# Editing a nanobody against a bacterial VRR-NUC domain-containing protein

Target, a bacterial VRR-NUC domain-containing protein: MRERDIQALIKQYLQLKGWFVVKIHQSLGSYRGIADLYALKDGEHVWIEVKTPKGRTSKYQERFKEEIESHGGRYIVARGIEDLQKAGL

Starting nanobody, numbered sequentially along the chain: QVQLVESGGGLVQAGGSLRLSCGASGTTDGIDSYGWYRQASGKQRELVASITRSDIPLYADSVKGRFTISRDNAKNTVYLQMNSLKPEDTAVYYCKAEDDDEYGEYDYWGQGTQVTVSS

A model of the two together, with the target as the first chain:
């Protein structure tokens, strides 16, 4: 399954669970390593980096994760719906 | 640039079946997923079933086992097979296409088709 397909599946799953989900398109003006998805429900925010089973996070993605978590945010790396379920989503 | 037209709604007795169709036309190459939503009178619109471009379906708990989403790529059509219908399934059913291209995300909606399930 390609990363685009995994991302679409994850987005639809979160929508079924009542989340508002936005895809983040990285461009030259974007924060380097920004996550693929942002989700909001009842004031809770979560950033989701989507990866294939063999995909690795880049140094930029690791930096973004650190910034989110150091500011009290939630950041999840997801390779499928199971990873969201394990995180309690 | 995407138009969605739903069809197949109608009046049916409880326990009956209906098959909804959503025909997509225009520039459909960027569509990542389709969804069927429903809105009962006085309630918010809710997602009942979705399908990705890889044909992976997801269902709301209230319809799981009774509804089946599918699509025919050659016809650019998405279907919702609704079996064992209940009065609680009465709603306007909307097709949504989630497009994602170089201009960003955009959701296209059909105008809806009424489903009425009588007891």
């Amino acid at each position: 399954m390609r990363e685009r397909d995994i991302q679409a599946l994850i987005k639809q799953y979160l929508q079924l669970k009542g989340w508002f989900v936005v895809k983040i398109h990285q461009s030259l003006g974007s924060y380097r390593g920004i996550a693929d998805l942002y989700a909001l429900k009842d004031g809770e925010h979560v950033w989701i980096e989507v990866k294939t089973p063999k995909g690795r996070t880049s140094k930029y993605q690791e930096r973004f994760k650190e910034e989110i978590e150091s500011h009290g945010g939630r950041y999840i790396v997801a390779r499928g719906i199971e990873d969201l379920q394990k995180a309690g989503l | 640039q995407v138009q969605l037209v739903e069809s197949g709604g109608g009046l049916v007795q409880a326990g009956g079946s209906l098959r909804l169709s959503c025909g997509a036309s225009g520039t459909t190459d960027g569509i990542d997923s389709y969804g069927w939503y429903r809105q009962a009178s006085g309630k918010q619109r809710e997602l009942v079933a979705s399908i990705t471009r890889s044909d992976i379906p997801l269902y709301a708990d209230s319809v799981k086992g009774r509804f089946t989403i599918s699509r025919d790529n050659a016809k650019n059509t998405v279907y919702l097979q609704m079996n064992s219908l209940k009065p609680e399934d009465t709603a306007v059913y909307y097709c949504k296409a989630e497009d994602d291209d170089e201009y960003g995300e955009y959701d296209y909606w059909g105008q809806g088709t009424q489903v009425t399930v009588s007891s």

All structures and outcomes here were computed by a prediction model, not measured, and real binding may differ.

## D32T+D99K

Against the target, D32T+D99K made for a better predicted binder. In CDR1, Asp32 had formed salt bridges with the target's Arg4 and Lys23, whereas threonine only grazed Ala8. Position 99 in CDR3 had no lasting contact either way. The binder's Gly30 lost its backbone hydrogen bond to Arg4, but its Arg53 gained a salt bridge to Asp5 and its Glu98 a hydrogen bond to Gln12. These may have outweighed the losses. The pair became the baseline.

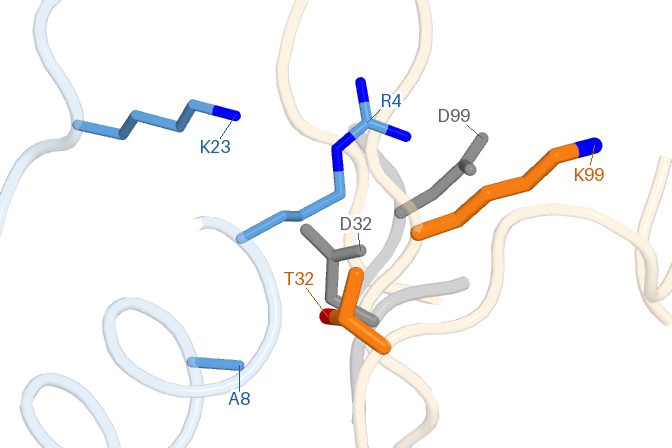
D32T and D99K with target Arg4, Ala8 and Lys23, showing old side chains in gray, new ones in orange and target residues in blue. The close-ups each come from a single predicted structure, whose polar contacts are dashed; the description keeps to bonds found in a majority of the models.

## S33Y+I56E+D100F

With S33Y+I56E+D100F, predicted binding went down sharply. The model could not place the nanobody reliably, so only the old contacts offer clues. Ser33 had hydrogen-bonded to the target's Gln12, Ile56 had rested against Met1 and Leu9, and Asp100 had paired with Lys23. Putting a charge beside greasy residues and removing one beside a lysine were both plausible costs.

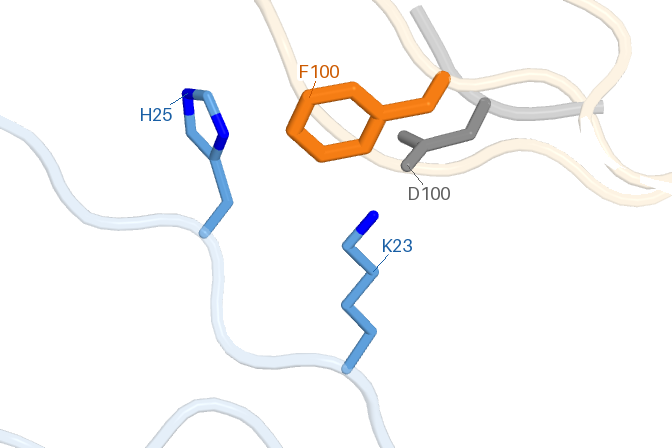
D100F with target Lys23 and His25.

## S50T+E98Y

S50T+E98Y altered CDR2 and CDR3, and the modelled grip loosened greatly. Thr50 still touched the target's Gln12, as serine had. Tyr98 leaned on Ala8, giving up glutamate's salt bridge to Lys11 and hydrogen bond to Gln12. New contacts with the target's Arg4 and Asp5 apparently could not compensate.

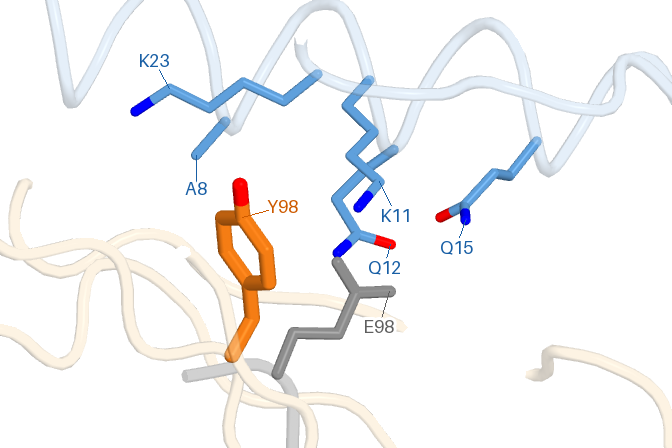
E98Y with target Ala8, Lys11, Gln12, Gln15 and Lys23.

## T52S+E98Y

In the baseline, T52S+E98Y seemed highly unfavorable to predicted binding. Serine lacks threonine's methyl group, and position 52 lost its hold on the target's Ala8 and Leu9. Tyr98 lay against Lys11, but a neutral ring cannot replace a salt bridge.

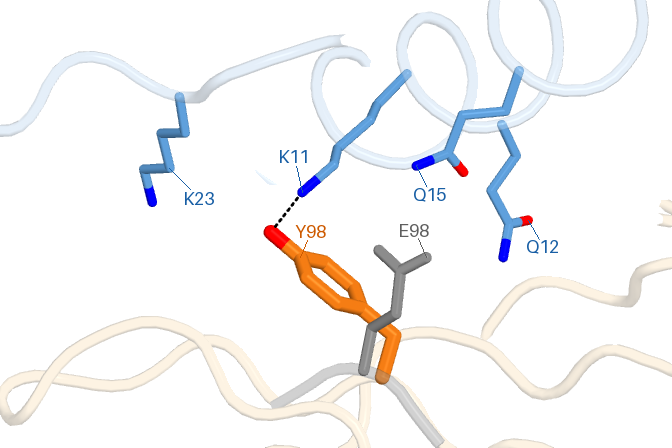
E98Y with target Lys11, Gln12, Gln15 and Lys23.

## S54V+G104E

S54V+G104E made for a stronger binder in the model. In CDR2, Ser54 had only skimmed the target's Met1 and Asp5, while valine settled against Asp5. Position 104 in CDR3 stayed at the fringe of the target's His25, and the binder's Glu105 lost a hydrogen bond to the Lys23 backbone. Closer packing at 54 was the likelier benefit, though it was not tested alone. This became the baseline.

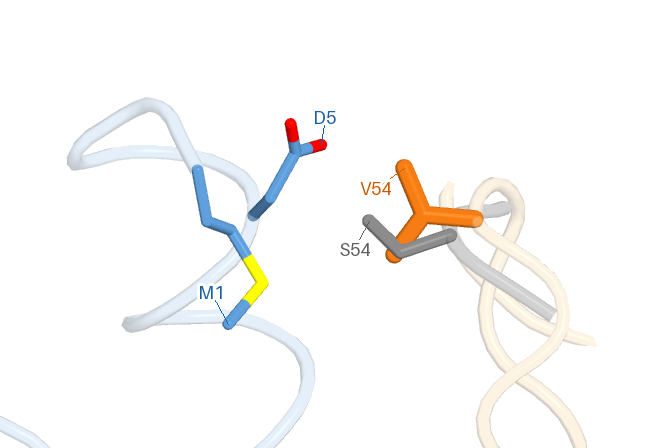
S54V with target Met1 and Asp5.

## V54K+E105D

For V54K+E105D, predicted binding stayed about where it was. Lys54 lay against the target's Met1 as well as Asp5. The shorter Asp105 lost the salt bridge to Lys11 but hydrogen-bonded to His25. Gains and losses may have cancelled, and the baseline was kept.

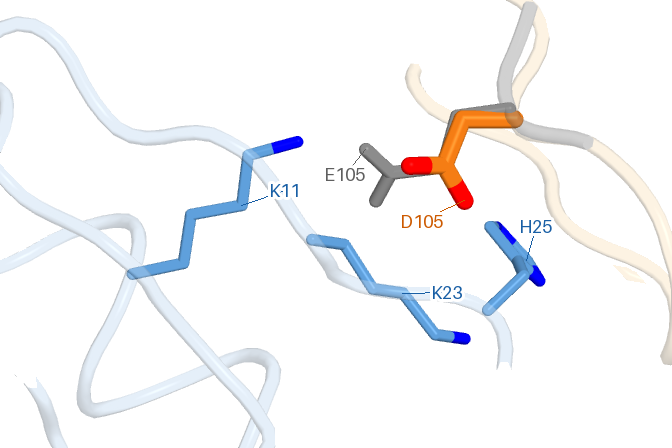
E105D with target Lys11, Lys23 and His25.

## L58F+Y103W

The aromatic edits L58F+Y103W greatly weakened the computed grip, and no dependable complex emerged. Leu58 in CDR2 had nestled among the target's Leu9, Gln12, Tyr13, Leu16 and Ile81, whereas Tyr103 had merely brushed His25. A rigid ring may have suited that largely hydrophobic patch less well than leucine.

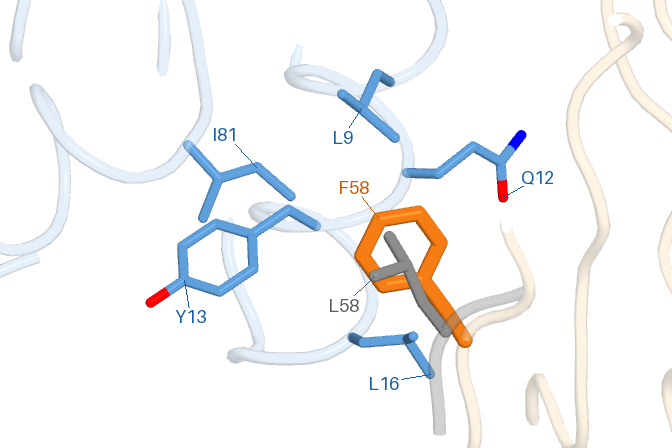
L58F with target Leu9, Gln12, Tyr13, Leu16 and Ile81.

## E98Q+E105R

E98Q+E105R appeared very damaging to predicted binding, leaving the nanobody's placement uncertain. Both CDR3 glutamates had formed salt bridges with the target's Lys11, and Glu105 had also touched Lys23 and His25. Neutralizing one acid and reversing the other's charge probably spoiled the match to this positive surface.

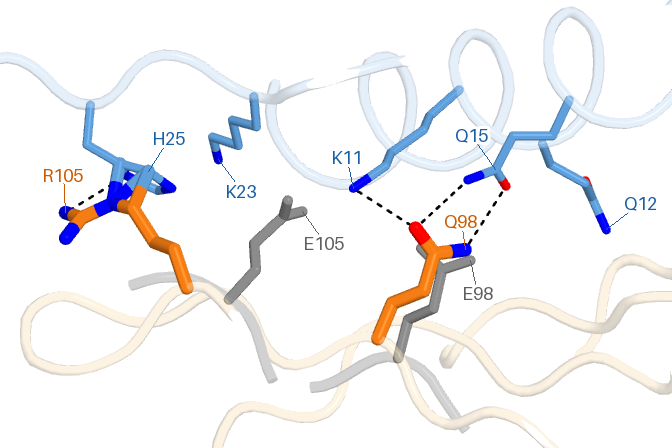
E105R and E98Q with target Lys11, Gln12, Gln15, Lys23 and His25.

## T32N+S50V

T32N+S50V produced a far worse predicted binder. Asn32 lost threonine's faint contact with the target's Arg4 and Ala8, while Val50 remained against Gln12. The binder's Glu98 lost its hydrogen bond to Gln15, and Asp100 its packing with Lys23. As with threonine earlier, a branched side chain at 50 may have crowded the interface.

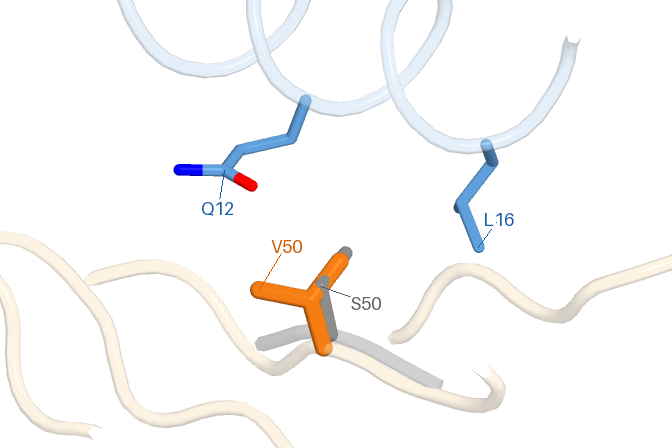
S50V with target Gln12 and Leu16.

## S33Q+V54I+E98Y

Under S33Q+V54I+E98Y, modelled binding fell steeply. Gln33 lost serine's hydrogen bond to the target's Gln12, Ile54 added contact with Met1, and Tyr98 again gave up the Lys11 salt bridge. CDR2 gained hydrogen bonds to Gln12, but Leu58 came away from the target's Leu9 and Leu16, suggesting a shifted fit.

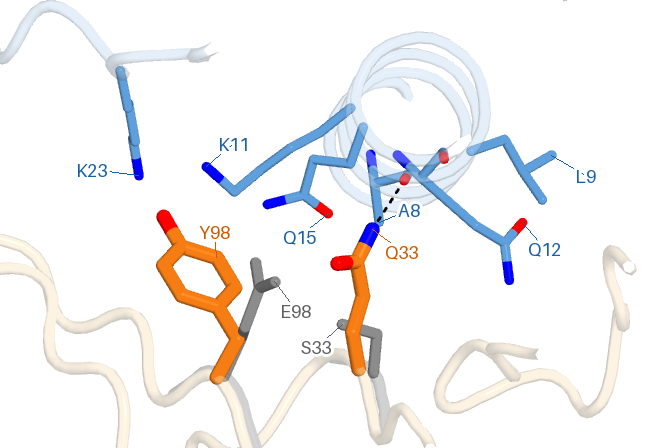
S33Q and E98Y with target Ala8, Leu9, Lys11, Gln12, Gln15 and Lys23.

## R53Y+E98Y

Two tyrosines came in with R53Y+E98Y, and the predicted hold became far weaker, with no trustworthy arrangement to inspect. Arg53 had paired with the target's Asp5 while sitting near the like-charged Arg4. Glu98 had bonded to Lys11, Gln12 and Gln15. Given the earlier Tyr98 designs, losing glutamate was the main suspect.

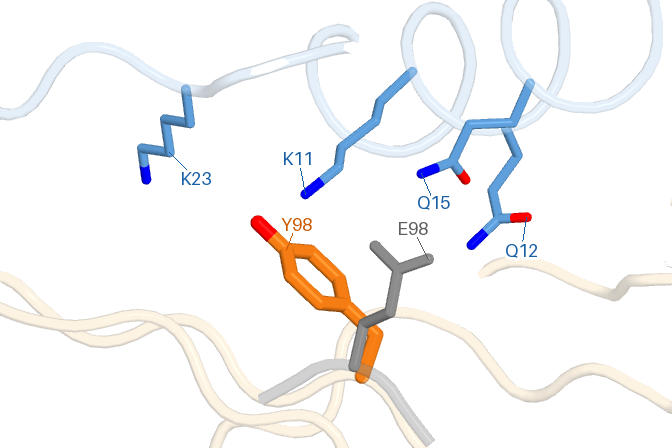
E98Y with target Lys11, Gln12, Gln15 and Lys23.

## S33N+Y59L

S33N+Y59L looked strongly unfavorable in the prediction. Asn33 kept the hydrogen bond to the target's Gln12, and position 59 remained only lightly in touch with Leu16. However, the binder's Glu98 lost its hydrogen bonds to Gln12 and Gln15. The larger residue at 33 may have disturbed them, or Tyr59 may have been supporting CDR2.

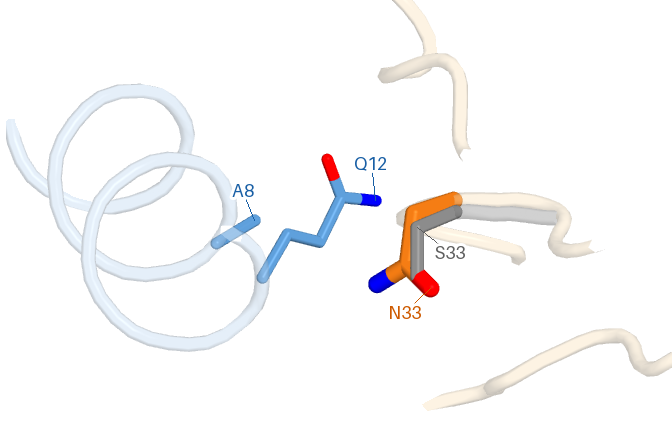
S33N with target Ala8 and Gln12.

## V54R+I56Y+E102S

Against this target, V54R+I56Y+E102S gave a worse modelled binder. Arg54 gained a salt bridge to the target's Asp5 but approached the positive Arg2. Tyr56 kept Leu9 and lost Met1, while Ser102 gave up a faint touch on His25. Repulsion and poorer packing may have outweighed the new bridge.

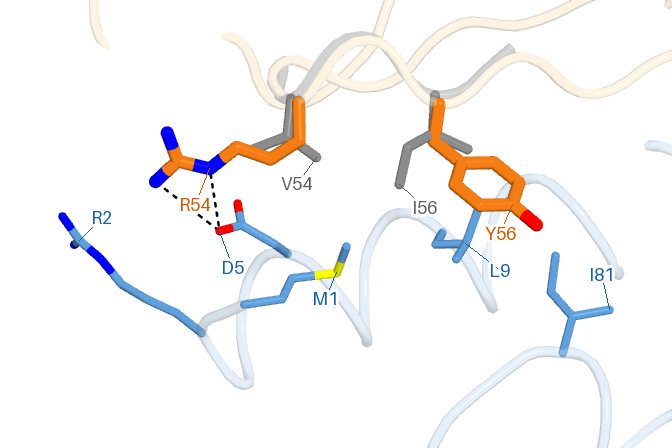
V54R and I56Y with target Met1, Arg2, Asp5, Leu9 and Ile81.

## L58F+E104W

With L58F+E104W, expected binding went down. Phe58 kept most of leucine's partners but missed the target's Leu16, and the binder's Ile56 slipped off Met1. Trp104 stayed peripheral to His25. Despite hydrogen bonds gained elsewhere, the ring at 58 again seemed the poorer fit.

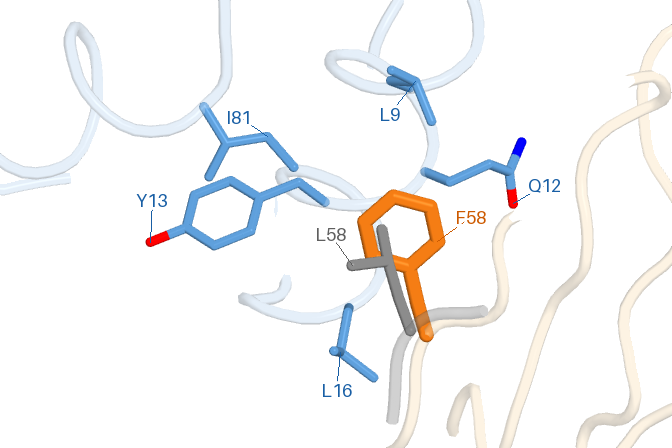
L58F with target Leu9, Gln12, Tyr13, Leu16 and Ile81.

## S50D+R53K+Y59A

S50D+R53K+Y59A changed CDR2, and the computed grip slackened greatly. Asp50 hydrogen-bonded to the target's Gln12, but Glu98 lost its bonds to Gln12 and Gln15, perhaps displaced by the new acid. Lys53 stayed near the target's Arg4 without arginine's compensating bridge to Asp5. Ala59 only brushed Leu16, as tyrosine had. A new salt bridge from the binder's Asp61 to Lys17 was evidently not enough.

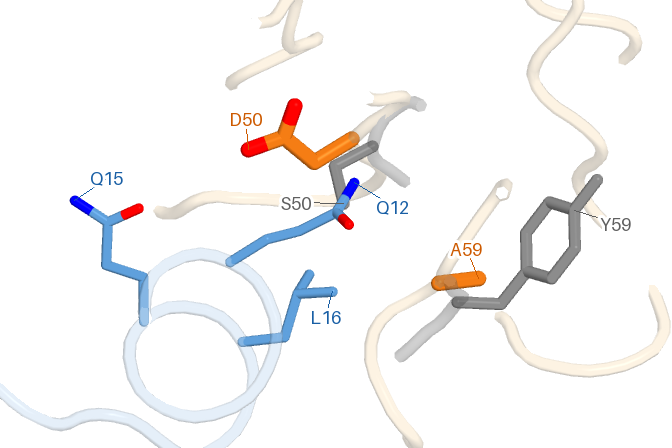
S50D and Y59A with target Gln12, Gln15 and Leu16.

## S33A+R53S+E104G

Placed in the baseline, S33A+R53S+E104G seemed favorable to predicted binding. Ala33 stayed against the target's Gln12 without serine's hydrogen bond. Ser53 gave up the Asp5 salt bridge but also removed a positive charge near Arg4. With glycine restored at 104, Glu105 regained its hydrogen bond to the target's Lys23 backbone. Less repulsion and a more flexible CDR3 could both have helped. The three edits joined the baseline.

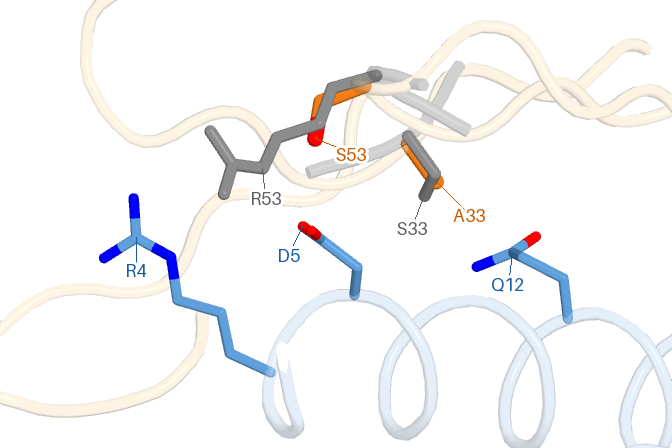
S33A and R53S with target Arg4, Asp5 and Gln12.

## T52S+L58R

T52S+L58R made for a much poorer predicted binder, which the model could not position with confidence. Both original residues had touched the target's Leu9. Serine offered less nonpolar surface, and arginine presumably brought a charge into the hydrophobic patch that leucine had covered.

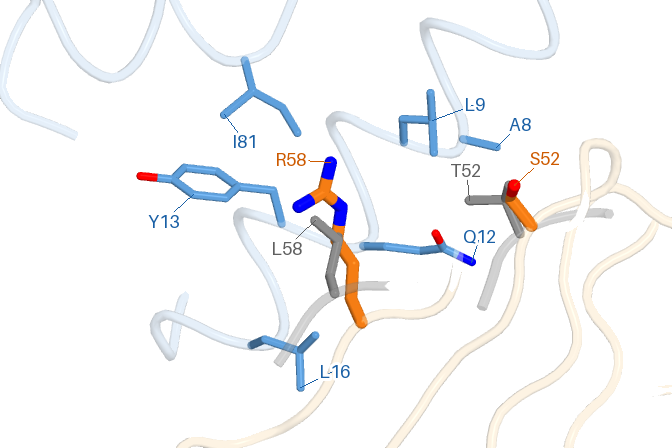
L58R and T52S with target Ala8, Leu9, Gln12, Tyr13, Leu16 and Ile81.

## L58V+Y59S+G104D

After L58V+Y59S+G104D, computed binding dropped heavily. Val58 reached the target's Gln12 and Leu16 but no longer Leu9, Tyr13 or Ile81, so it was probably too short. Ser59 and Asp104 stayed marginal. In CDR3, Asp100 lost its hydrogen bond to the target's His25, and Glu105 its bond to the Lys23 backbone.

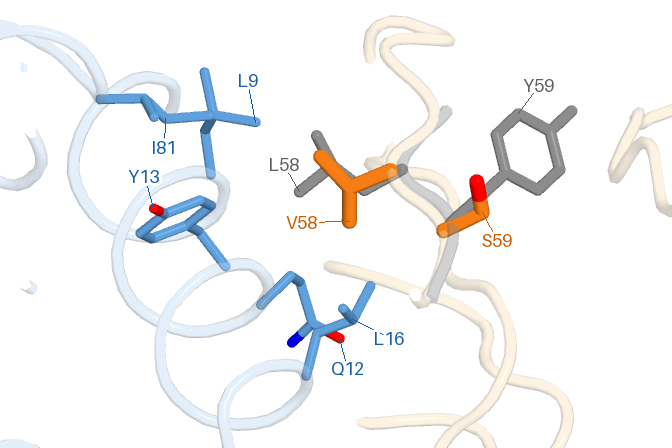
L58V and Y59S with target Leu9, Gln12, Tyr13, Leu16 and Ile81.

## T52L+E98S

T52L+E98S left the predicted grip much looser. Leu52 touched the target's Ala8 and Gln12 as well as Leu9, but the binder's Ile56 lost Leu9 and Leu58 lost Ile81, which suggested crowding. Ser98 scarcely reached Gln12 and kept none of glutamate's bonds.

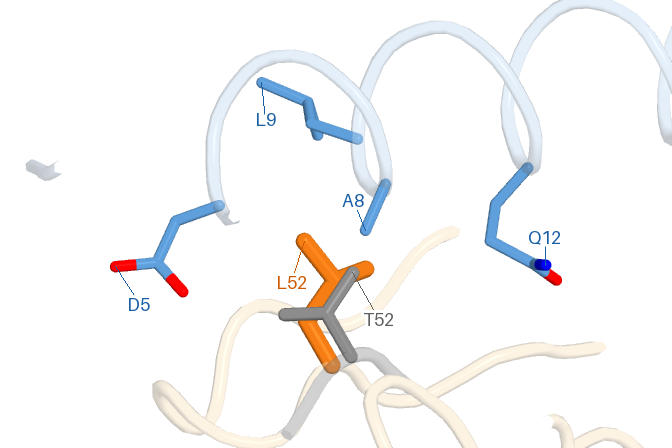
T52L with target Asp5, Ala8, Leu9 and Gln12.

## The design with D32T+S33A+R53S+S54V+D99K

The best design overall was the baseline reached with S33A+R53S+E104G. It was predicted to bind far better than the starting nanobody, and its interface was modelled with confidence.

Final sequence: QVQLVESGGGLVQAGGSLRLSCGASGTTDGITAYGWYRQASGKQRELVASITSVDIPLYADSVKGRFTISRDNAKNTVYLQMNSLKPEDTAVYYCKAEKDDEYGEYDYWGQGTQVTVSS

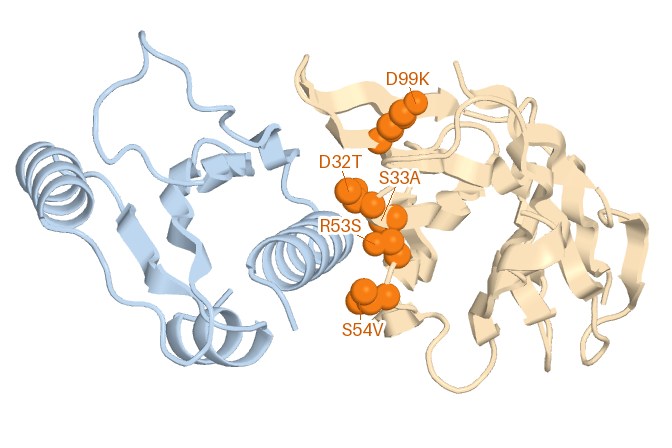
The whole final complex, with the target in pale blue, the binder in pale orange and side chains that differ from the start as orange spheres.

## What this target wants

Edits always came in groups, so preferences at single positions are inferences.

The predictions favor aliphatic side chains on the target's hydrophobic patch. The binder's Leu58 covered Leu9, Tyr13, Leu16 and Ile81, and designs with a ring, a charge or a shorter chain there all fared worse. Around it, Ile56 met Met1 and Leu9, Thr52 met Leu9, and the unedited framework residue Leu47 met Gln15 and Leu16.

They also favor acids in CDR3. Glu98 tied together the target's Lys11, Gln12 and Gln15, and every design replacing it fared far worse. Asp100 engaged Lys23 and His25, while Glu105 engaged Lys11 and Lys23, although a design with aspartate at 105 held level. Glycine at 104 went with the bond from Glu105 to the target's backbone.

Beside the target's Gln12, the model prefers small residues: alanine or serine at 33, and serine at 50. Near Arg4 and Asp5, it favors neutral Thr32, Ser53 and Val54, though lysine at 54 was tolerated.

The predictions argue against bulk around Gln12, resizing Thr52, losing the CDR3 acids and, more tentatively, replacing Tyr59. New contacts tended not to pay when they came at the expense of those made by Leu58 or Glu98.